# A helical minibinder against cyanobacterial serine/threonine-protein kinase B

The surface that this binder covered on serine/threonine-protein kinase B from Cyanophyceae consisted largely of loops rich in aspartate and glutamate, together with a more hydrophobic N-terminal segment.

Target sequence: MLITVFSCFHPAIARAVTTTSAAAPKTAVVEPVSPPSAADNLQKLRETNACVGCDFNGISLKDLNLSSANLEGANLSQADLERTNLQGANLKGTDLREADLGKTLLAGADLSGANLLGADLEKANLQGANLTNANLQKADLEKANLTHARLDGANLQDADGEGMIGVDPNQFNS

The starting binder had 82 residues and laid two helices across this surface.

Starting sequence: QKPPTEERRDGVKEEKRAFNAKAREEVAEFRAAIAAASPEQREELRQVLAELEAEIAGVYQEFTNIKRRFRELRKAHRAAQQ

In silico complex, binder last:
């Protein structure tokens, strides 16, 4: 099913874009100060293994090695982190809503206070991860490994934990 | 090779990635247009941007619904194998 073109046909959006951007070429007009681009943030992350509070909304970070990275407070909502190595990473307070974290290596990562609402963590390795006070509502944790993970105060309402390892099944009794 | 249901799920993930990239581009273009607009035009453009963001949220909800249906199908398939 092809959903990606649905928003392009909304009349109000098409009308507004035509009115404002018809004369706005992809020009070399000097913009004053733009927020850091996704490319700028990616470069900072690659060079320093850190990007605190950075905006990665909807960006692909798939298949990267970001072990021990400092991404505290970053916006990773809708990001693709599938199969990314985030072992030992600092992800405190990150926005990970609806992110794809399938098969991600998160062993020992600090996800305390992270917002994982609706995130896909299928087959993720969360061994020893700190999920204290994380929002895991509606998250997909199918076959995830949570052995020794800390879940104090985590919200697991409507999460899918089938085949999950190392967690008391009663925490999915909601 | 992958099972057919897993192949369809991977296709939906790819569609979501393509949608994310396009949505991000369109929002950025709107924000640039707002920054360049006259004060009178800014208010109208902000309202249109809010409508765009609501439409994007609606599409994300549809991707969430599809993801939920694939999870239900996997559960049913596993139950039938027992």
């Amino acid at each position: 099913m092809l959903i990606t073109v649905f928003s392009c046909f909304h009349p109000a959006i098409a009308r507004a874009v035509t009115t404002t951007s018809a004369a706005a070429p992809k020009t070399a007009v000097v913009e004053p100060v733009s927020p850091p681009s996704a490319a700028d943030n990616l470069q900072k992350l690659r060079e320093t293994n850190a990007c605190v509070g950075c905006d990665f909304n909807g960006i692909s970070l798939k298949d990267l090695n970001l072990s021990s990275a400092n991404l505290e407070g970053a916006n990773l909502s809708q990001a693709d982190l599938e199969r990314t190595n985030l072992q030992g990473a600092n992800l405190k307070g990150t926005d990970l809503r609806e992110a794809d974290l399938g098969k991600t290596l998160l062993a020992g990562a600090d996800l305390s206070g992270a917002n994982l609402l609706g995130a896909d963590l299928e087959k993720a390795n969360l061994q020893g991860a700190n999920l204290t006070n994380a929002n895991l509502q509606k998250a997909d944790l199918e076959k995830a490994n949570l052995t020794h993970a800390r879940l104090d105060g985590a919200n697991l309402q409507d999460a899918d934990g089938e085949g999950m390892i190392g967690v008391d099944p009663n925490q999915f009794n909601s | 090779q992958k099972p057919p249901t897993e192949e369809r799920r991977d296709g939906v993930k790819e569609e979501k990635r393509a949608f994310n990239a396009k949505a991000r581009e369109e929002v950025a273009e709107f924000r640039a247009a707002i920054a360049a607009a006259s004060p009178e035009q800014r208010e109208e453009l902000r309202q249109v941007l809010a409508e765009l963001e609501a439409e994007i949220a609606g599409v994300y909800q549809e991707f969430t619904n599809i993801k939920r249906r694939f999870r239900e199908l996997r559960k049913a398939h596993r139950a039938a194998q027992q």

All structures and effects described here were computed, and none was confirmed by experiment. Each variant was made by editing the baseline, meaning the best binder up to that point, and was compared with it.

## The end of helix 2 and the face of helix 1

R78N replaced an arginine near the end of helix 2 that formed a salt bridge with target E162. Taken on its own, the edit was predicted to disfavor binding and was dropped. The variant could not be placed reliably on the target, but a short, neutral asparagine presumably could not replace the charge pair.

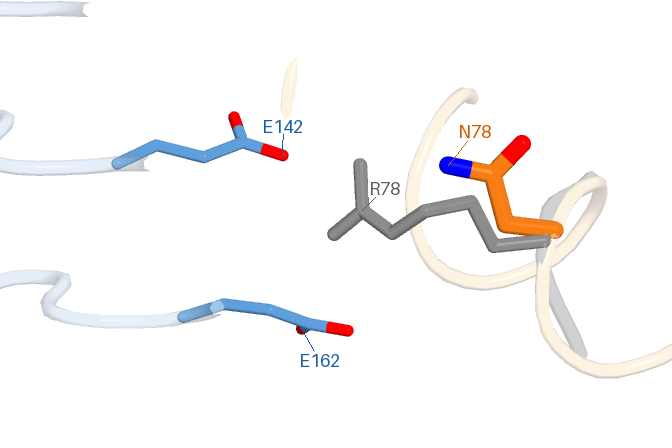
R78N is overlaid on the earlier pose near target E142 and E162, with the old side chain gray, the new one orange and target residues blue. Throughout, dashed lines are the polar contacts of just the one model drawn; the text goes by what most predictions agree on, which may be fewer bonds.

E15R reversed the charge of a helix 1 residue that rested against target L2. The modelled complex bound about as tightly as the baseline, so E15 stayed. The arginine only grazed target I3, suggesting that charge mattered little beside this nonpolar segment.

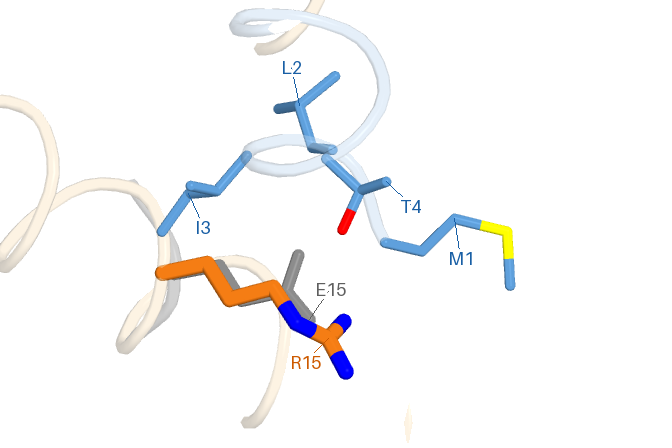
E15R is shown with target M1, L2, I3 and T4.

K16A/R17A shortened neighboring basic residues. Binder K16 had hydrogen-bonded to target Q78 and the E98 backbone, while binder R17 formed salt bridges with target D80, E82 and D100. Predicted affinity fell relative to the baseline. No dependable pose emerged; alanine could supply none of those polar contacts, although either edit might have caused the loss.

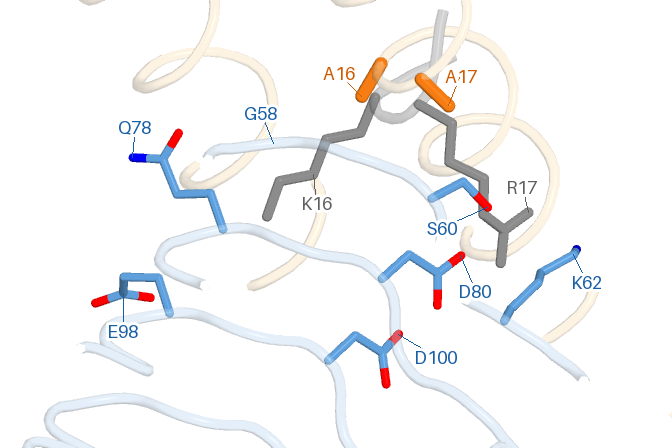
K16A/R17A is shown with target Q78, D80, E98 and D100.

R17F/F19I changed the same arginine and a phenylalanine with no stable target contact. Taken together, the edits appeared to disfavor binding in the prediction. The binder's placement was uncertain, but an aromatic ring at position 17 was probably a poor partner for clustered carboxylates.

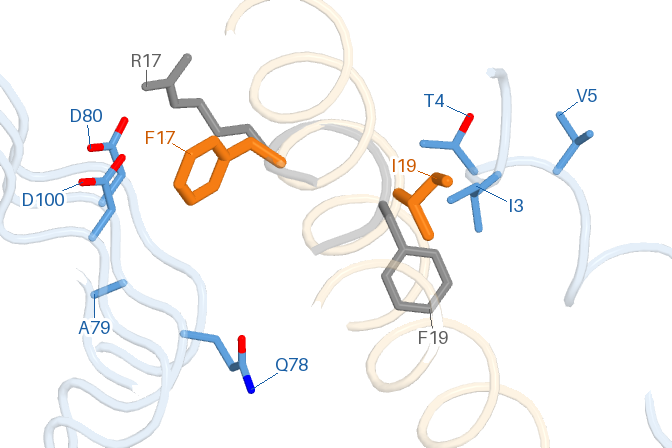
R17F/F19I is overlaid on the earlier pose near target I3, Q78, D80 and D100.

F19V/R24Q paired another edit of that phenylalanine with replacement of binder R24, which touched target I59 and hydrogen-bonded to the N57 backbone. The complex was predicted to bind less tightly than the baseline, still the starting design. Its geometry was unresolved, so the shorter reach of glutamine remained only a possible cause.

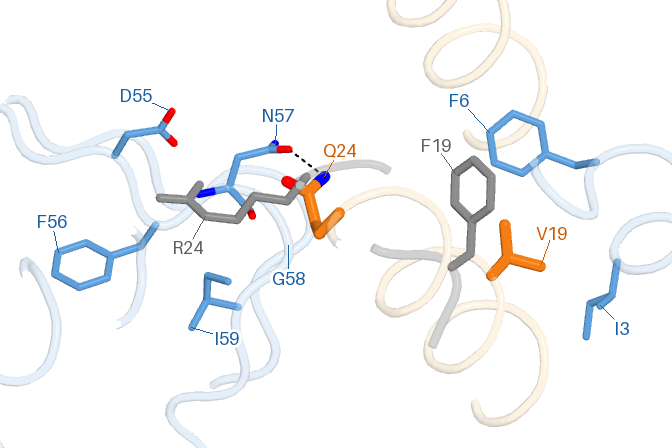
F19V/R24Q is shown with target F6, D55, N57 and I59.

## Along both helices

R71M removed a positive charge from helix 2, where the arginine lay against target D160 without a salt bridge. Computed affinity rose sharply, and this variant became the baseline. Methionine packed against target D140, and the binder shifted so that its N20 and R24 hydrogen-bonded to the target G58 backbone. A flexible, uncharged side chain may have allowed better seating, even among acidic neighbors.

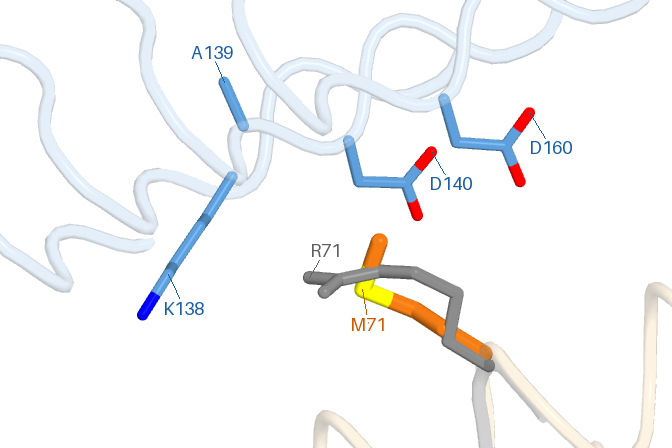
R71M is shown near target D140 and D160, with the old binder overlaid on the new pose.

R8E/A28D placed acids at helix 1 positions that had lacked persistent target contacts. As a pair, the edits were predicted to favor binding strongly, and both were carried forward.

Binder E8 remained unengaged, whereas D28 met target S37 and hydrogen-bonded to the A38 backbone. In the shifted pose, binder R24 gained contacts with target A38 and D55, the bonds to target G58 disappeared, and binder E6 no longer sat near the like charge of target E122. Aspartate readily accepts backbone hydrogen bonds and may have anchored this arrangement, but neither edit was tested alone.

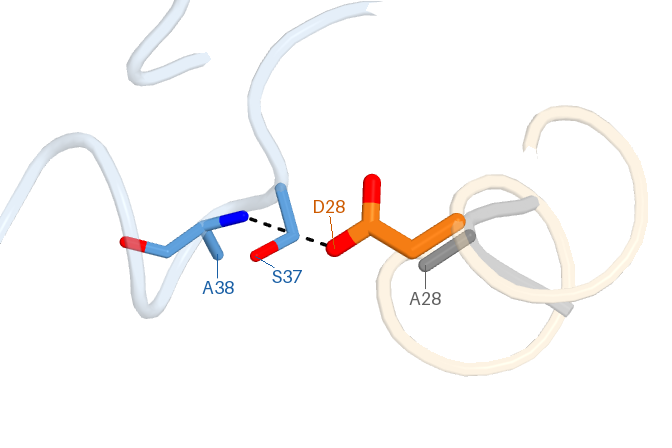
A28D is shown near target S37 and A38, with the old binder overlaid on the new pose.

K22I/D28S replaced that aspartate and a lysine that brushed target F6. The complex was expected to bind less tightly than the baseline, and the edits were discarded. Neither new residue held a contact, and binder R24 lost its interactions with target D55. This was consistent with D28 supporting R24, though K22I could have contributed.

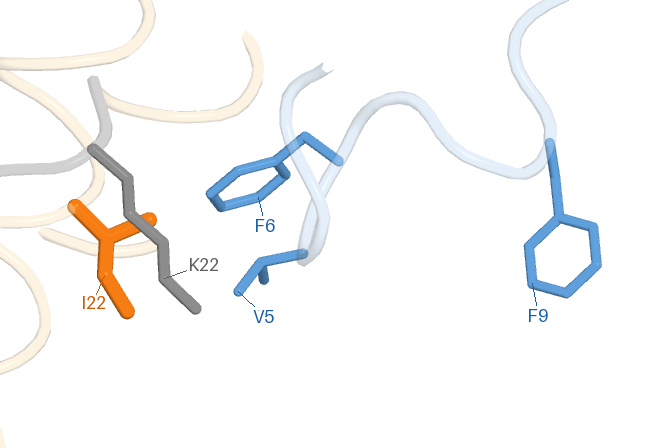
K22I is shown with target V5, F6 and F9.

Y60R/R68D altered helix 2, where the tyrosine lay against target Q78 and the arginine pressed close to the like charge of target K138. Predicted affinity rose, and both edits entered the baseline. Binder R60 kept the packing and added a hydrogen bond to target N57, while D68 made only glancing contact with target K138. The added bond, relief of repulsion, or both could have been responsible.

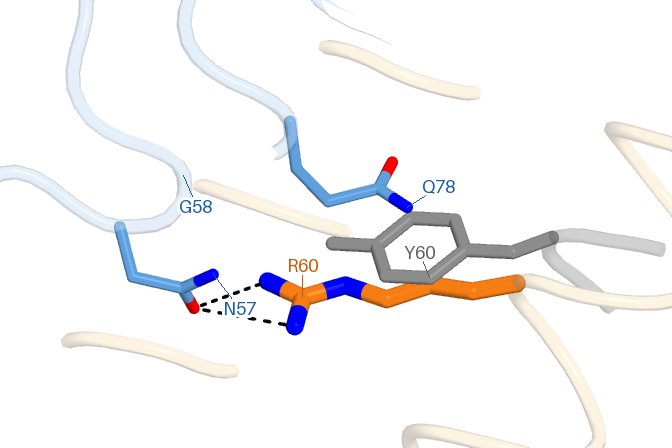
Y60R is shown with target N57, G58 and Q78.

## The target's N-terminal segment and the flanking contacts

E55V/R69W changed a glutamate that skimmed target H10 and an arginine with no lasting partner. Together, the edits appeared neutral for predicted binding and were not kept. Binder V55 packed against target F6 while W69 stayed free, so the added hydrophobic contact apparently brought little net benefit.

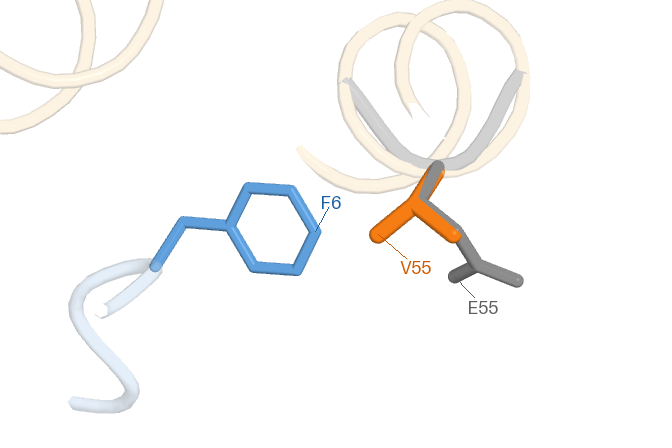
E55V is shown near target F6, with the old binder overlaid on the new pose.

F19M replaced the unengaged helix 1 phenylalanine with a more flexible side chain. The modelled complex bound about as tightly as the baseline, which was retained. Methionine scarcely reached target F6, suggesting a peripheral role for position 19.

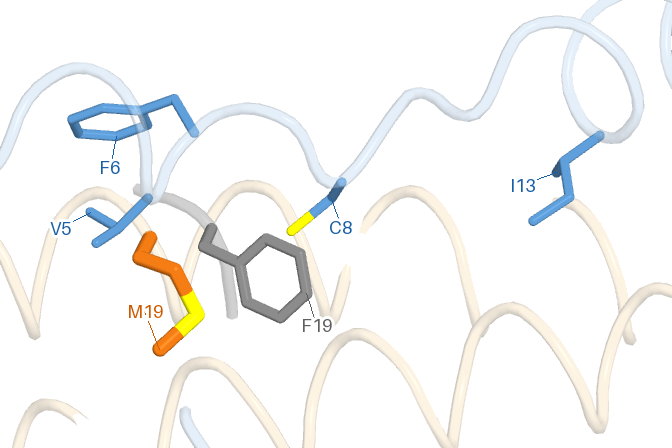
F19M is shown with target V5, F6, C8 and I13.

K16I/K75N removed a lysine from each helix. Binder K16 had hydrogen-bonded to target Q78 and the E98 backbone, while binder K75 bonded to the target D158 backbone and lay against D160. Computed affinity fell steeply, and the variant was set aside. Neither replacement engaged the target, and binder D28 lost its hold as the pose shifted. Either lysine, or both, may have helped align the helices on the loops.

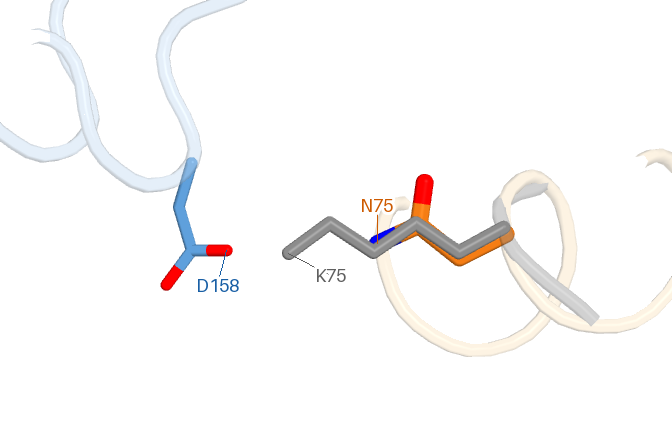
K75N is shown near target D158, with the old binder overlaid on the new pose.

A36M/F63I changed an alanine lightly touching target P25 and V30 and a phenylalanine that by then had no regular contact. Taken together, the edits were predicted to be binding-neutral and were not adopted. Binder M36 only brushed target P25 and T27, and I63 remained unengaged. Hydrogen bonds from binder K16 to target Q78 and binder T64 to target E98 were lost, apparently at little net cost.

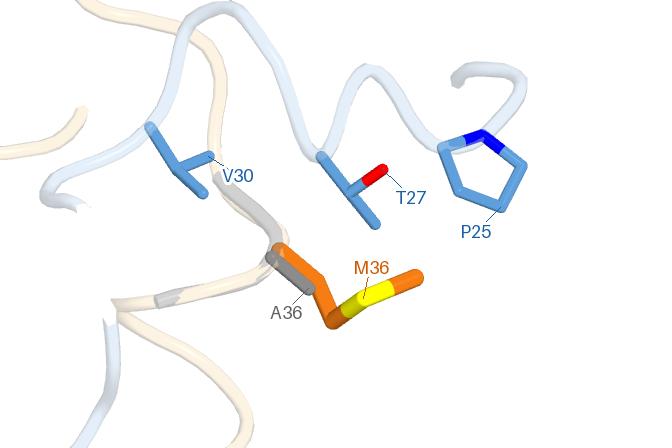
A36M is shown near target P25, T27 and V30, with the old binder overlaid on the new pose.

## Helix 1 around target A38 and D55

R24H replaced an arginine that packed against target A38, D55 and I59, hydrogen-bonded to the D55 and N57 backbones, and formed a salt bridge with D55. The complex was predicted to bind far less tightly than the baseline, so R24 stayed.

Histidine still touched target I59 and bonded to the N57 and G58 backbones, but did not engage D55. Binder D28 also lost its contacts, and binder R31 its salt bridge with target D55. Arginine's length and charge probably held this whole patch together.

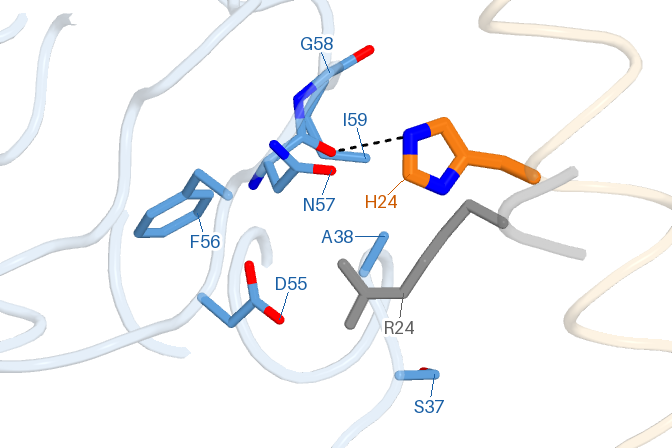
R24H is shown with target A38, D55, N57, G58 and I59.

D28E/A35E lengthened the aspartate that met target S37 and A38, and added charge where alanine lay against target S34. Predicted affinity dropped far below the baseline, and neither edit was kept. The binder adopted a different pose, with E28 unengaged and E35 just reaching target S37. The close fit may have required short side chains at one or both positions.

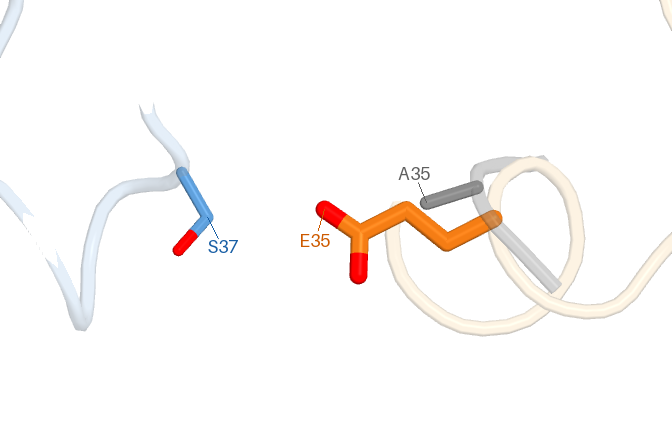
A35E is shown near target S37, with the old binder overlaid on the new pose.

F30H/V48Q put polar residues in place of a phenylalanine that grazed target A16 and a valine without a settled contact. The pair appeared binding-neutral in the prediction, leaving the baseline unchanged. Neither new residue engaged the target, suggesting that both lay outside the working interface.

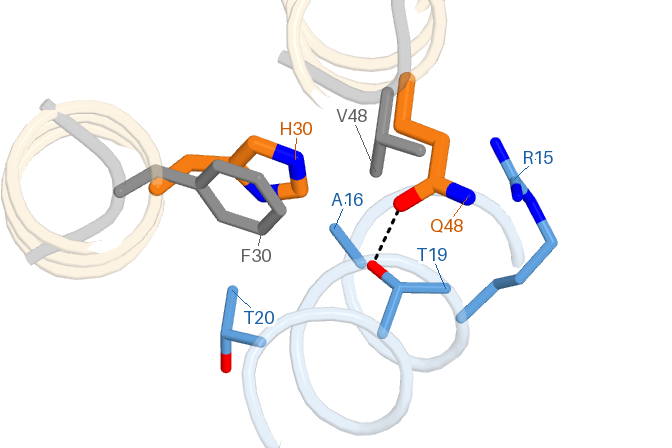
F30H/V48Q is shown with target R15, A16, T19 and T20.

R17H/R24Q replaced the arginine bridging target D80, E82 and D100 and the one paired with target D55. The modelled complex bound less tightly than the baseline and was rejected. Binder H17 hydrogen-bonded to target D100, and binder Q24 still touched target A38 and I59, but neither formed salt bridges. Binder D28 and R31 again lost contacts. Missing charge pairs were a likely cause, with each edit's share unknown.

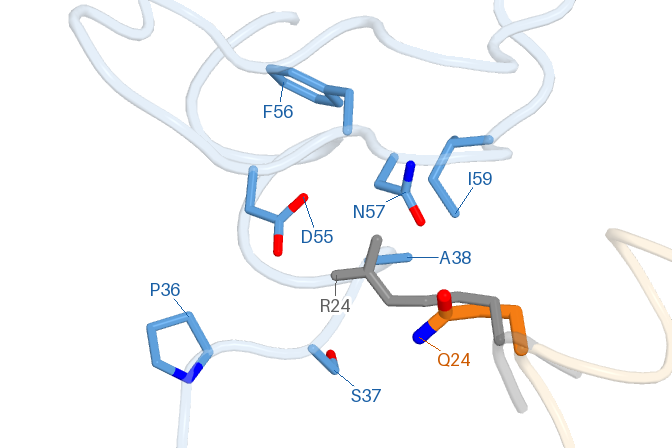
R24Q is shown with target A38, D55, N57 and I59.

## The whole interface

The best design was R8E/A28D/Y60R/R68D/R71M. It had a confidently modelled interface and was predicted to bind far better than the start.

Final sequence: QKPPTEEERDGVKEEKRAFNAKAREEVDEFRAAIAAASPEQREELRQVLAELEAEIAGVRQEFTNIKDRFMELRKAHRAAQQ

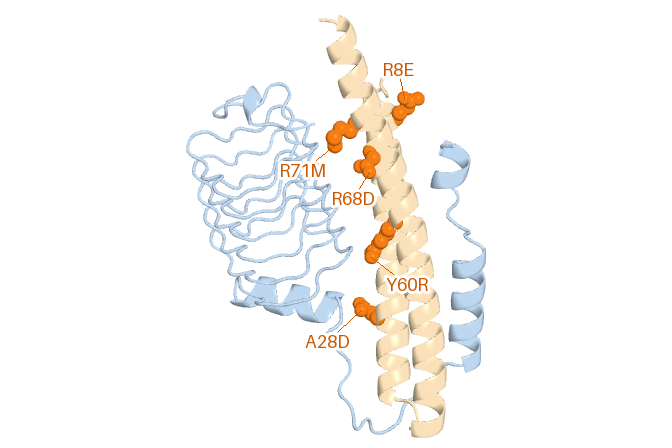
The final complex is shown with the target pale blue, the binder pale orange and side chains that differ from the start as orange spheres.

The predictions favored long, basic side chains facing the target's acidic loops. Single edits supported arginine at binder positions 24 and 78, while paired edits pointed to R17 and, less clearly, K16 and K75. Binder R9, K13, R31, K67 and R74 also formed salt bridges but were never varied.

Positive charge was not preferred everywhere. Methionine was favored over arginine at binder position 71. Within paired edits, the predictions also favored a backbone-binding aspartate at 28, a small residue at 35, a hydrogen-bonding arginine at 60, and an acid at 68 near target K138. Edits facing the target's N-terminal segment offered little. The changes to avoid were those that shortened or neutralized the anchoring basic residues, or lengthened the side chains facing target S34 through A38.